Interviewer: A proline stands out at this site, set in a helix right beside a phenylalanine. It belongs to a bacterial DUF2442 domain-containing protein, and the binder is an antibody Fv.

The target sequence is: MNPRVISVEAIKDHTLKLSFENNETRLFDVSPFLEKGIFKELQDYNYFKRVSVAFGSVEWPHEQDFSNDTLYLLSTSLDS

The starting design is: VH: EVQLVESGGGLVKPGGSLKLSCAASGFNFEIFMMSWVRQSPEKRLEWVATIVPLLDFTYYPDSVKGRFTISRDNAKNTLYLQMSSLRSDDTAIYYCTRGQNPLGSMAYWGQGTILTVSS VL: DIVVTQSPKFMSTSAGDRVSITCKARQDISSYFNWYQQKPGQSPKLLIYRASNRYTGVPDRFTGSGSGTDFTLTISSVQSEDVADYFCQQRKYSRFTFGAGTKLELK

The two are predicted to dock like this:
Amino acid sequence: MNPRVISVEAIKDHTLKLSFENNETRLFDVSPFLEKGIFKELQDYNYFKRVSVAFGSVEWPHEQDFSNDTLYLLSTSLDS
Amino acid sequence: EVQLVESGGGLVKPGGSLKLSCAASGFNFEIFMMSWVRQSPEKRLEWVATIVPLLDFTYYPDSVKGRFTISRDNAKNTLYLQMSSLRSDDTAIYYCTRGQNPLGSMAYWGQGTILTVSS
Amino acid sequence: DIVVTQSPKFMSTSAGDRVSITCKARQDISSYFNWYQQKPGQSPKLLIYRASNRYTGVPDRFTGSGSGTDFTLTISSVQSEDVADYFCQQRKYSRFTFGAGTKLELK
């Protein structure tokens, strides 16, 4: 079971800074997803910033989300 | 060691079809964004397809949309490019690429496989 | 897709010279921008990612700069092993466009 997200911060370039329960901090690039379906709304940075932690993962007000597996497996260490 | 080995190139007549393969090894294939990039005889580089991992979103430029299909087989660690309705201007070296990290910039390139579309 | 215009097409220079290659994007791409080097008979190699970060093993004489629409690759002191083709690339939203390339030669 991949670790759960405990905090999220939207930063520049459609990137999420994520803290995980295993004490890792990682960066997740949302930009590859932004041209498909409900994720298109995330292109608006004022909306993108409204992300929050939900159920060990993240979500936006209009129900865009990523699984915690996607967030953990596709993210990179903050120092990389 | 990360390795990408393309194969399946050859000589095809206009209107024909061909499927390219890229055998990948040395990394967890299923979590990496993969792309195909071609290089014309004039040395122009053109991106032709991307598949995003896990959600498997695919993207194509207008020049090949509807004619080319990128796919992956995670059990075989193999990336594919199915090409149809080939034209002479599809003649190029086709490279398989992998990001420096799962969603990163194209850091790993294979040796390429040559497609020639000619009468 | 976002057109990038690369200049110059050809550059002839002397070893030790400082050279610059420029690319202009037709719209704002922030720092979603890379530079590649391709030596004869080889596949392209990543030099610079996110406009200004050197990829692993890239000598510090290679410097990327710029953001938004204007990007520059600078080689502070050209070496003989730098004879190659150089390509810029934008990658906003993971849709890629390459510049037409710059051929660098030594006199």

How should we read what follows?

Designer: Structures and changes in binding alike come from a computer model rating predicted interfaces, not from measurement. Numbering runs sequentially along each chain. Binder residues carry VH or VL, and unlabelled residues, like that proline, P32, are the target's.

Interviewer: What happens with VH I31->M?

Designer: It is inferior to the starting design by the score. In CDR-H1, methionine rests against L73 just as isoleucine does, but VH L55 loses its contact with F66. The more flexible chain seems to add nothing in return, so isoleucine stays.

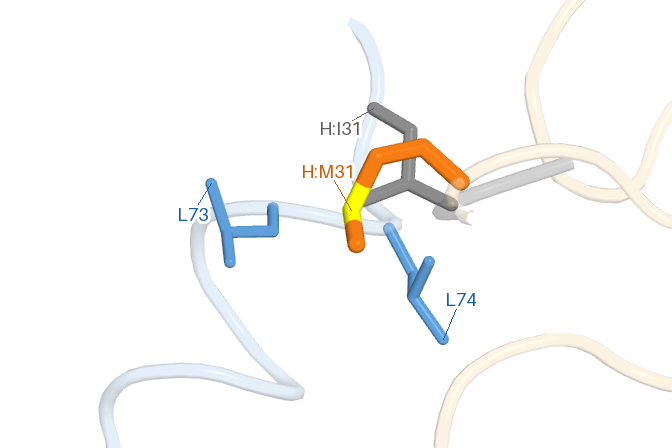
VH I31->M beside L73 and L74, with the old side chain in gray, the new one in orange and target residues in blue. Throughout, dashed lines are the polar contacts of just the one model drawn; the description keeps to bonds found in a majority of the models.

Interviewer: And VH F57->S/T58->S, in CDR-H2?

Designer: That variant is far inferior. The VH F57 ring lies against F33, K36 and F39, whereas serine has no lasting contact, and VH L55 again leaves F66. The backbone hydrogen bond from VH position 58 to K36 survives. I suspect the missing ring, though the changes come together.

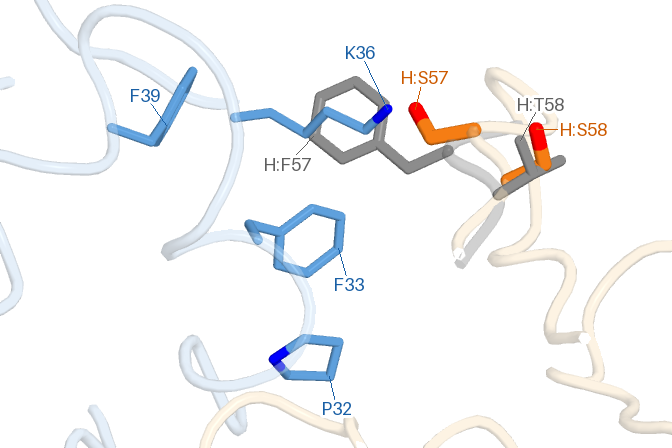
VH F57->S/T58->S with P32, F33, K36 and F39.

Interviewer: How does VH L103->I/VL S94->G fare?

Designer: The score makes it inferior. In CDR-H3, VH L103 nestles among D29, P32, F33 and L74, and isoleucine, branching closer to the backbone, misses F33. In CDR-L3, VL S94 sits against P32, while glycine only grazes S31 and P32. Either loss could matter.

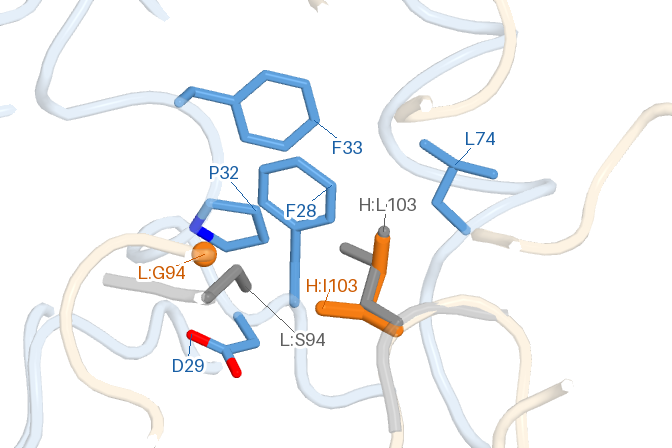
VH L103->I/VL S94->G with F28, D29, P32, F33 and L74.

Interviewer: What about VH E30->R?

Designer: It is superior by the score and becomes the best design so far. This CDR-H1 glutamate has no steady partner, and arginine merely brushes L73, so contacts explain little. The target is acidic overall, and trading a negative charge for a positive one may suit it.

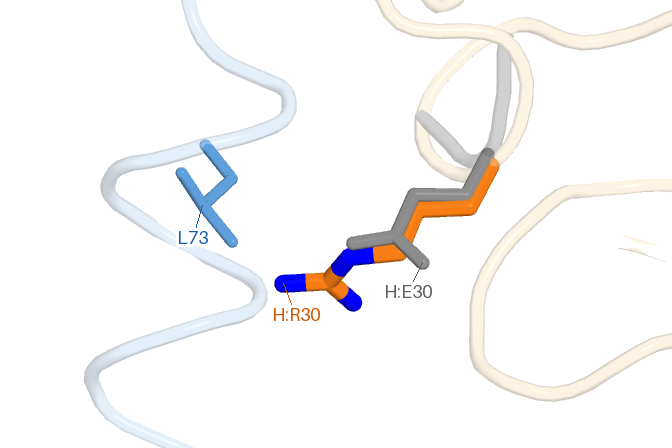
VH E30->R next to L73.

Interviewer: With that arginine in place, what does VL Y32->Q/Y93->S/S94->T do?

Designer: It comes out inferior. In CDR-L1, VL Y32 touches D13 and S31 and hydrogen-bonds to the D13 backbone and to D29; glutamine retains only contact with D13. In CDR-L3, VL Y93 spans S31, L34, E35 and Q43, all lost with serine. VL T94 keeps P32 and adds a hydrogen bond to E35, VL R91 forms a salt bridge with D29, and VH M33 meets P32. These gains apparently cannot replace the tyrosines.

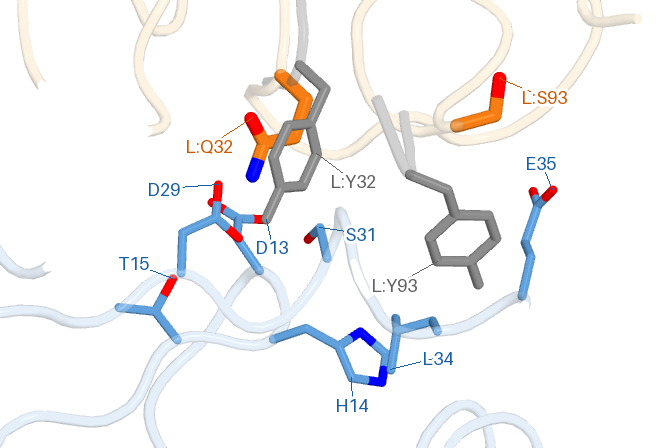
VL Y32->Q/Y93->S with D13, H14, T15, D29, S31, L34 and E35.

Interviewer: And VH L54->F/T58->D/VL S30->G?

Designer: By the score, this variant is inferior to the best design so far. In CDR-H2, phenylalanine keeps L74 but trades T70 for L73, and aspartate loses the backbone bond to K36. In CDR-L1, glycine lacks the hydroxyl that bonds to D13. VH I31 also leaves L73 and VH Y59 leaves P32, although VH M33 reaches that proline. No single change can be blamed.

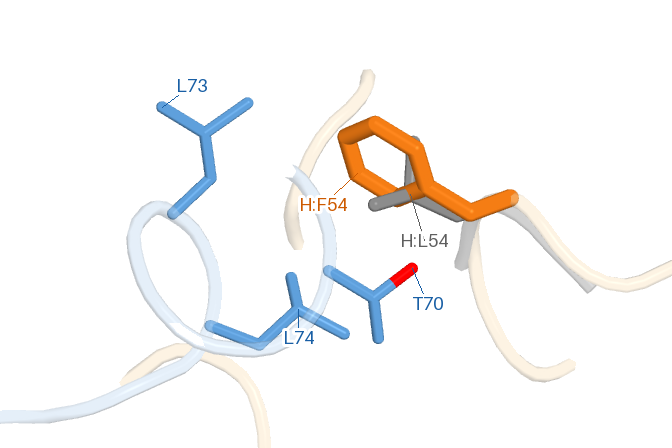
VH L54->F with T70, L73 and L74.

Interviewer: Where does VH F57->N/L103->Y land?

Designer: It is far inferior, and the model cannot place the antibody reliably, so the new contacts are unknown. Both original side chains lean on F33. Asparagine is a small, polar substitute for a ring, and tyrosine may be too bulky for the leucine's space between P32 and L74.

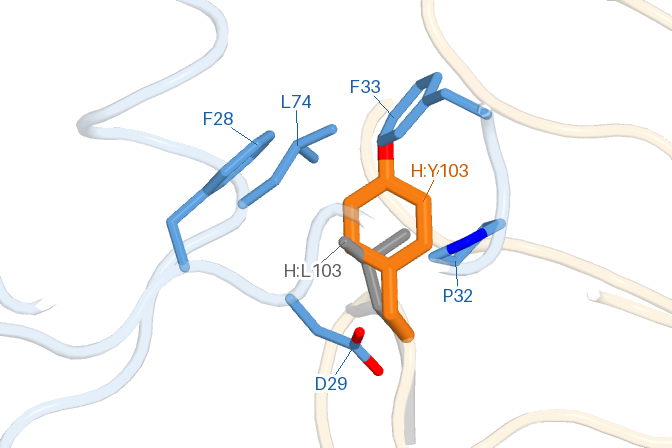
VH L103->Y laid onto the earlier design's pose, with F28, D29, P32, F33 and L74.

Interviewer: What comes of VH M33->V/T58->M/Y59->T?

Designer: The result is far inferior by the score. VH Y59, in CDR-H2, hydrogen-bonds to the P32 backbone and lies along P32, E35 and K36; the shorter threonine does none of this. VH M58 loses the bond to K36, while VH position 33, in CDR-H1, has no steady contact before or after. VH I31, VH V52 and VH F57 also shed contacts. New ones with F28 and H14 evidently fail to offset so broad a loosening.

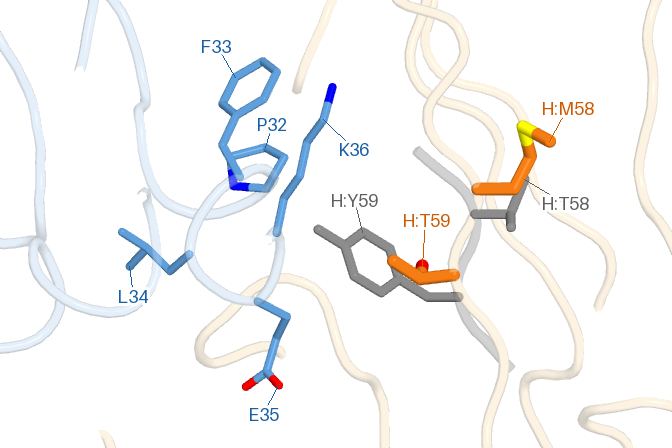
VH T58->M/Y59->T with P32, F33, L34, E35 and K36.

Interviewer: And VL Y93->T by itself?

Designer: That change is far inferior. Where tyrosine covers S31, L34, E35 and Q43, threonine only skims E35. VL Y32 also loses its bond to D29, and VL S94 comes off P32. I infer that a broad side chain here both covers the target and steadies its neighbours.

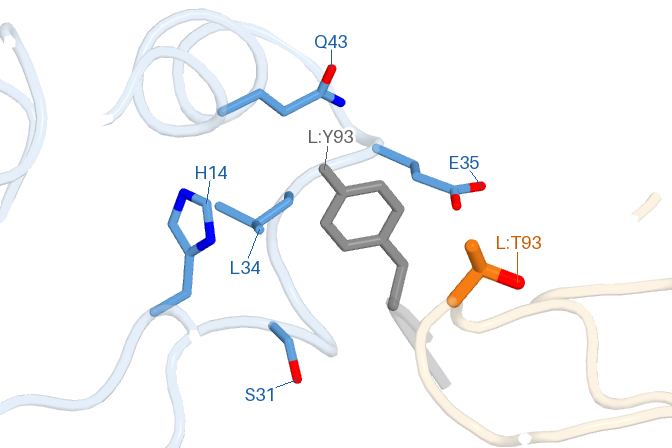
VL Y93->T with H14, S31, L34, E35 and Q43.

Interviewer: How about VH L54->I/F57->M/VL S94->W?

Designer: The score rates it far inferior. Isoleucine holds L74 but drops T70, and methionine holds F33 and K36 but drops F39. Tryptophan spreads over D29, S31 and P32, yet VH Y59 no longer rests on P32 and VL Y32 loses its bond to D29. The big ring may crowd them, and similar hydrophobic character in CDR-H2 does not seem to ensure a similar fit.

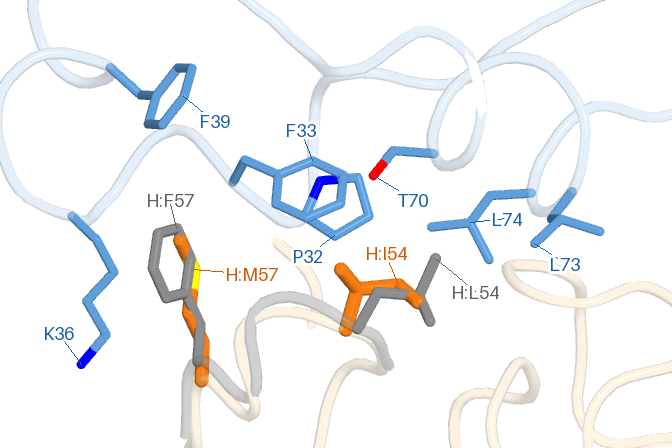
VH L54->I/F57->M with P32, F33, K36, F39, T70, L73 and L74.

Interviewer: What does VH P53->M give?

Designer: A far inferior variant. This CDR-H2 proline sits against L74, and methionine finds no stable partner. VH I31 also parts from L73, and VH V52 and VH Y59 lose their packing against P32. Proline restricts the backbone, so it probably shapes the loop for the residues around it.

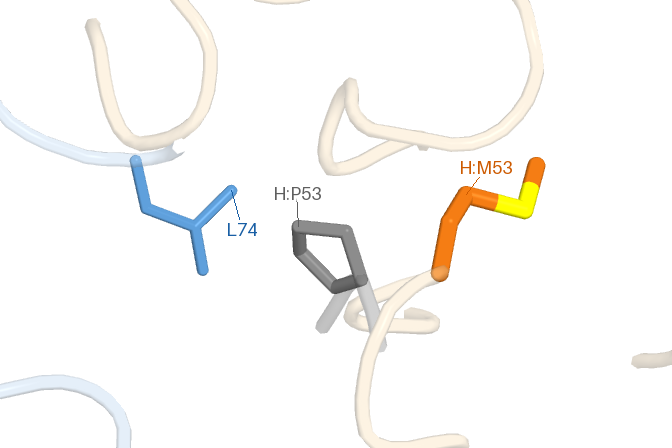
VH P53->M beside L74.

Interviewer: And VH P53->L/P102->Y/VL Y93->M?

Designer: It is far inferior by the score, with no trustworthy model of the complex. Both prolines touching L74 are gone, one from CDR-H2 and one from CDR-H3, along with the ring over L34 and Q43. Loop shape and coverage could both suffer, but I cannot separate them.

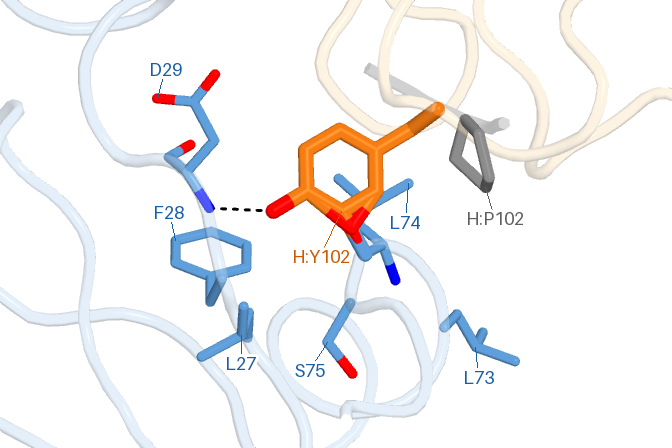
VH P102->Y with L27, F28, D29, L73, L74 and S75.

Interviewer: What happens with VH P102->F alone?

Designer: This too is far inferior, and the binding position is again uncertain. Here the loss of the proline against L74 is isolated. Phenylalanine is hydrophobic, but much larger and freer in its backbone, so it may fit neither the space nor the turn of CDR-H3.

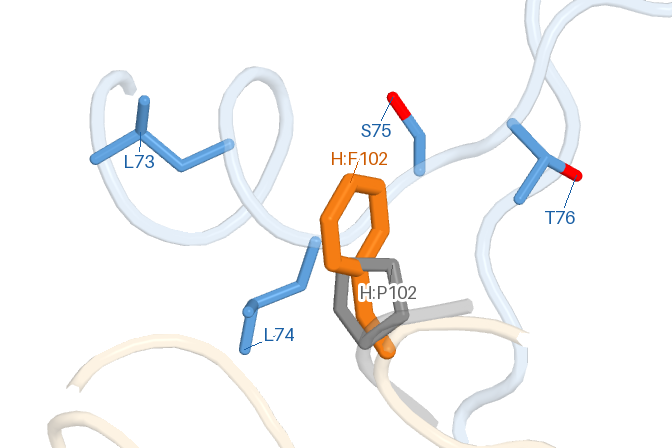
VH P102->F with L73, L74, S75 and T76.

Interviewer: How does VL I29->V/Y93->W compare?

Designer: It is superior by the score, and both changes are carried forward. Tryptophan covers S31, L34, E35 and Q43, as tyrosine does, with a larger flat surface. VL position 29, in CDR-L1, has no steady target contact either way. VL S31 gains a hydrogen bond to D13, while VL Y32 loses its bond to D29. The larger ring is a plausible cause, but valine may help by adjusting its loop.

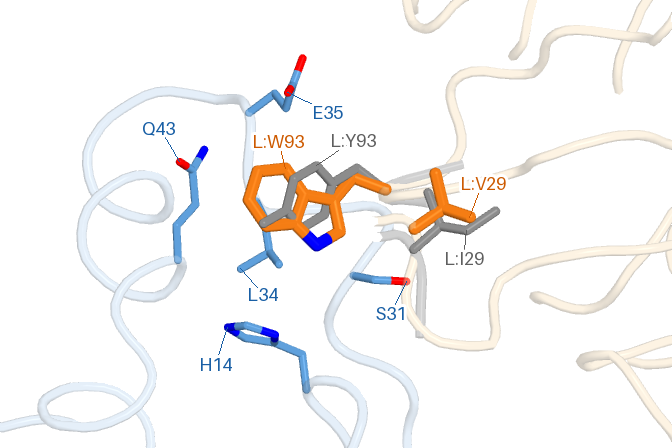
VL I29->V/Y93->W with H14, S31, L34, E35 and Q43.

Interviewer: From there, what about VH L54->M/VL S30->D?

Designer: The score finds it inferior. Methionine keeps T70 and L74 and extends to D69, but VH L103 slips off F33. VL D30 loses the serine's hydrogen bond to D13, and the bond from VL S31 goes too, though VL R50 gains a salt bridge there. Putting a carboxylate near D13 may be unfavourable, although methionine could share the blame.

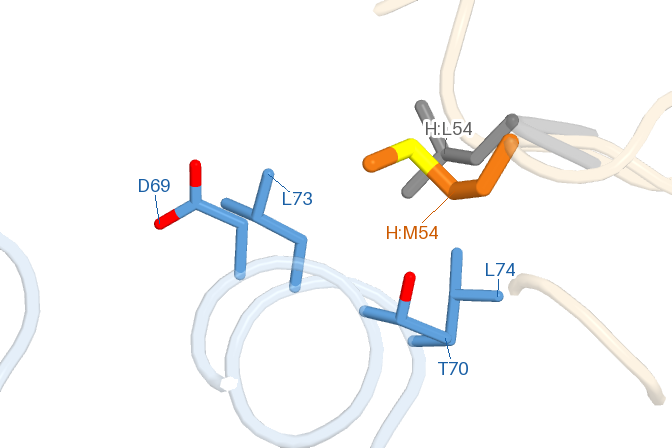
VH L54->M with D69, T70, L73 and L74.

Interviewer: And VH L55->F/VL S94->G/F96->M?

Designer: This variant is superior and becomes the best design so far. In CDR-H2, leucine meets F33 and F66, while phenylalanine also reaches F39 and T70, filling out an aromatic cluster. Glycine again only grazes S31 and P32, and VL position 96, in CDR-L3, has no steady contact with either side chain. VH M33 gains P32 and VL W93 gains H14, while VH V52 loses P32 and VH L103 loses F33. The new ring is my likeliest explanation, but it is not isolated. The glycine appears in an inferior variant too, so its own effect is unclear.

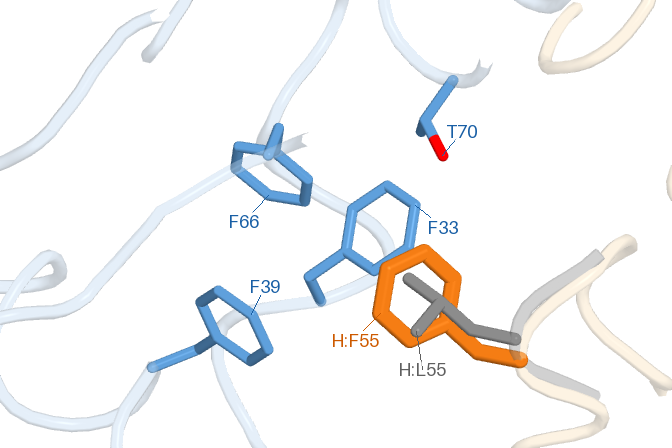
VH L55->F with F33, F39, F66 and T70.

Interviewer: What does VH P102->Y do on that background?

Designer: By the score it is far inferior. Tyrosine keeps L74 and adds S75 and T76, and VH V52 regains P32. However, VH I31 comes away from L73 and VL S31 loses its bond to D13. As with phenylalanine, the compact, rigid proline seems worth more than extra surface.

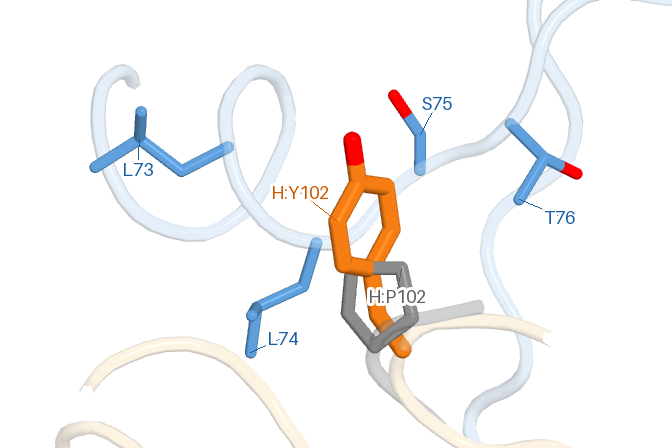
VH P102->Y with L73, L74, S75 and T76.

Interviewer: And VH M33->W?

Designer: That variant ranks far inferior. Tryptophan touches P32 just as methionine does, but VH Y59 and VL W93 both lose E35. A rigid, bulky ring at this CDR-H1 position probably pushes those neighbours out of place.

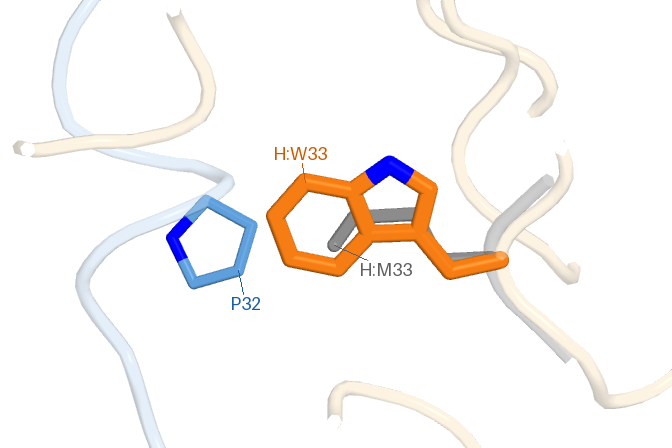
VH M33->W beside P32.

Interviewer: Which design is best overall?

Designer: The one carrying VH E30->R/L55->F and VL I29->V/Y93->W/S94->G/F96->M. It is far superior to the start by the score, and its predicted interface is confident, though real binding is unknown.

Its sequence is: VH: EVQLVESGGGLVKPGGSLKLSCAASGFNFRIFMMSWVRQSPEKRLEWVATIVPLFDFTYYPDSVKGRFTISRDNAKNTLYLQMSSLRSDDTAIYYCTRGQNPLGSMAYWGQGTILTVSS VL: DIVVTQSPKFMSTSAGDRVSITCKARQDVSSYFNWYQQKPGQSPKLLIYRASNRYTGVPDRFTGSGSGTDFTLTISSVQSEDVADYFCQQRKWGRMTFGAGTKLELK

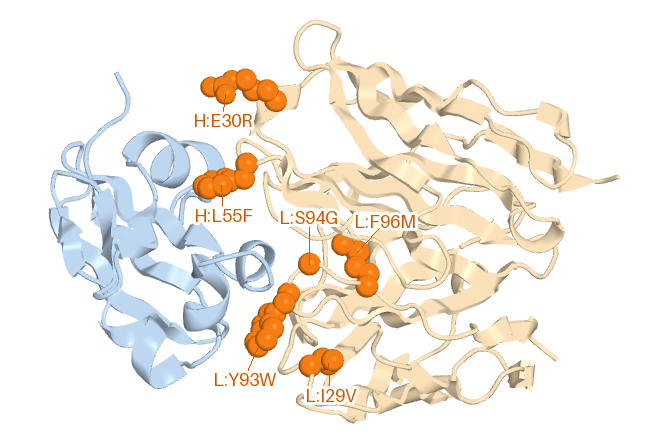
The whole final complex, with the target in pale blue, the binder in pale orange and side chains that differ from the start as orange spheres.

Interviewer: So what does this target want from a binder?

Designer: The predictions favor aromatic rings around the P32 helix: phenylalanines at VH 55 and VH 57 against F33 and F39, tyrosine at VH 59 along P32, E35 and K36, and tryptophan at VL 93 over L34 and Q43. Against L74 they favor prolines at VH 53 and VH 102 and leucines at VH 54 and VH 103, with VH I31 on L73. At the polar edges, they favor VL S30, VL S31 and VL Y32 hydrogen-bonding to D13, and VH T58 holding its backbone bond to K36. Arginine is preferred to glutamate at VH 30.

They argue against shrinking the aromatic anchors, replacing either proline with something bulky, or putting tryptophan at VH 33. With less certainty, they also discourage tryptophan at VL 94 and an acid facing D13. Added contacts tend not to pay when they cost the ones neighbouring residues already make.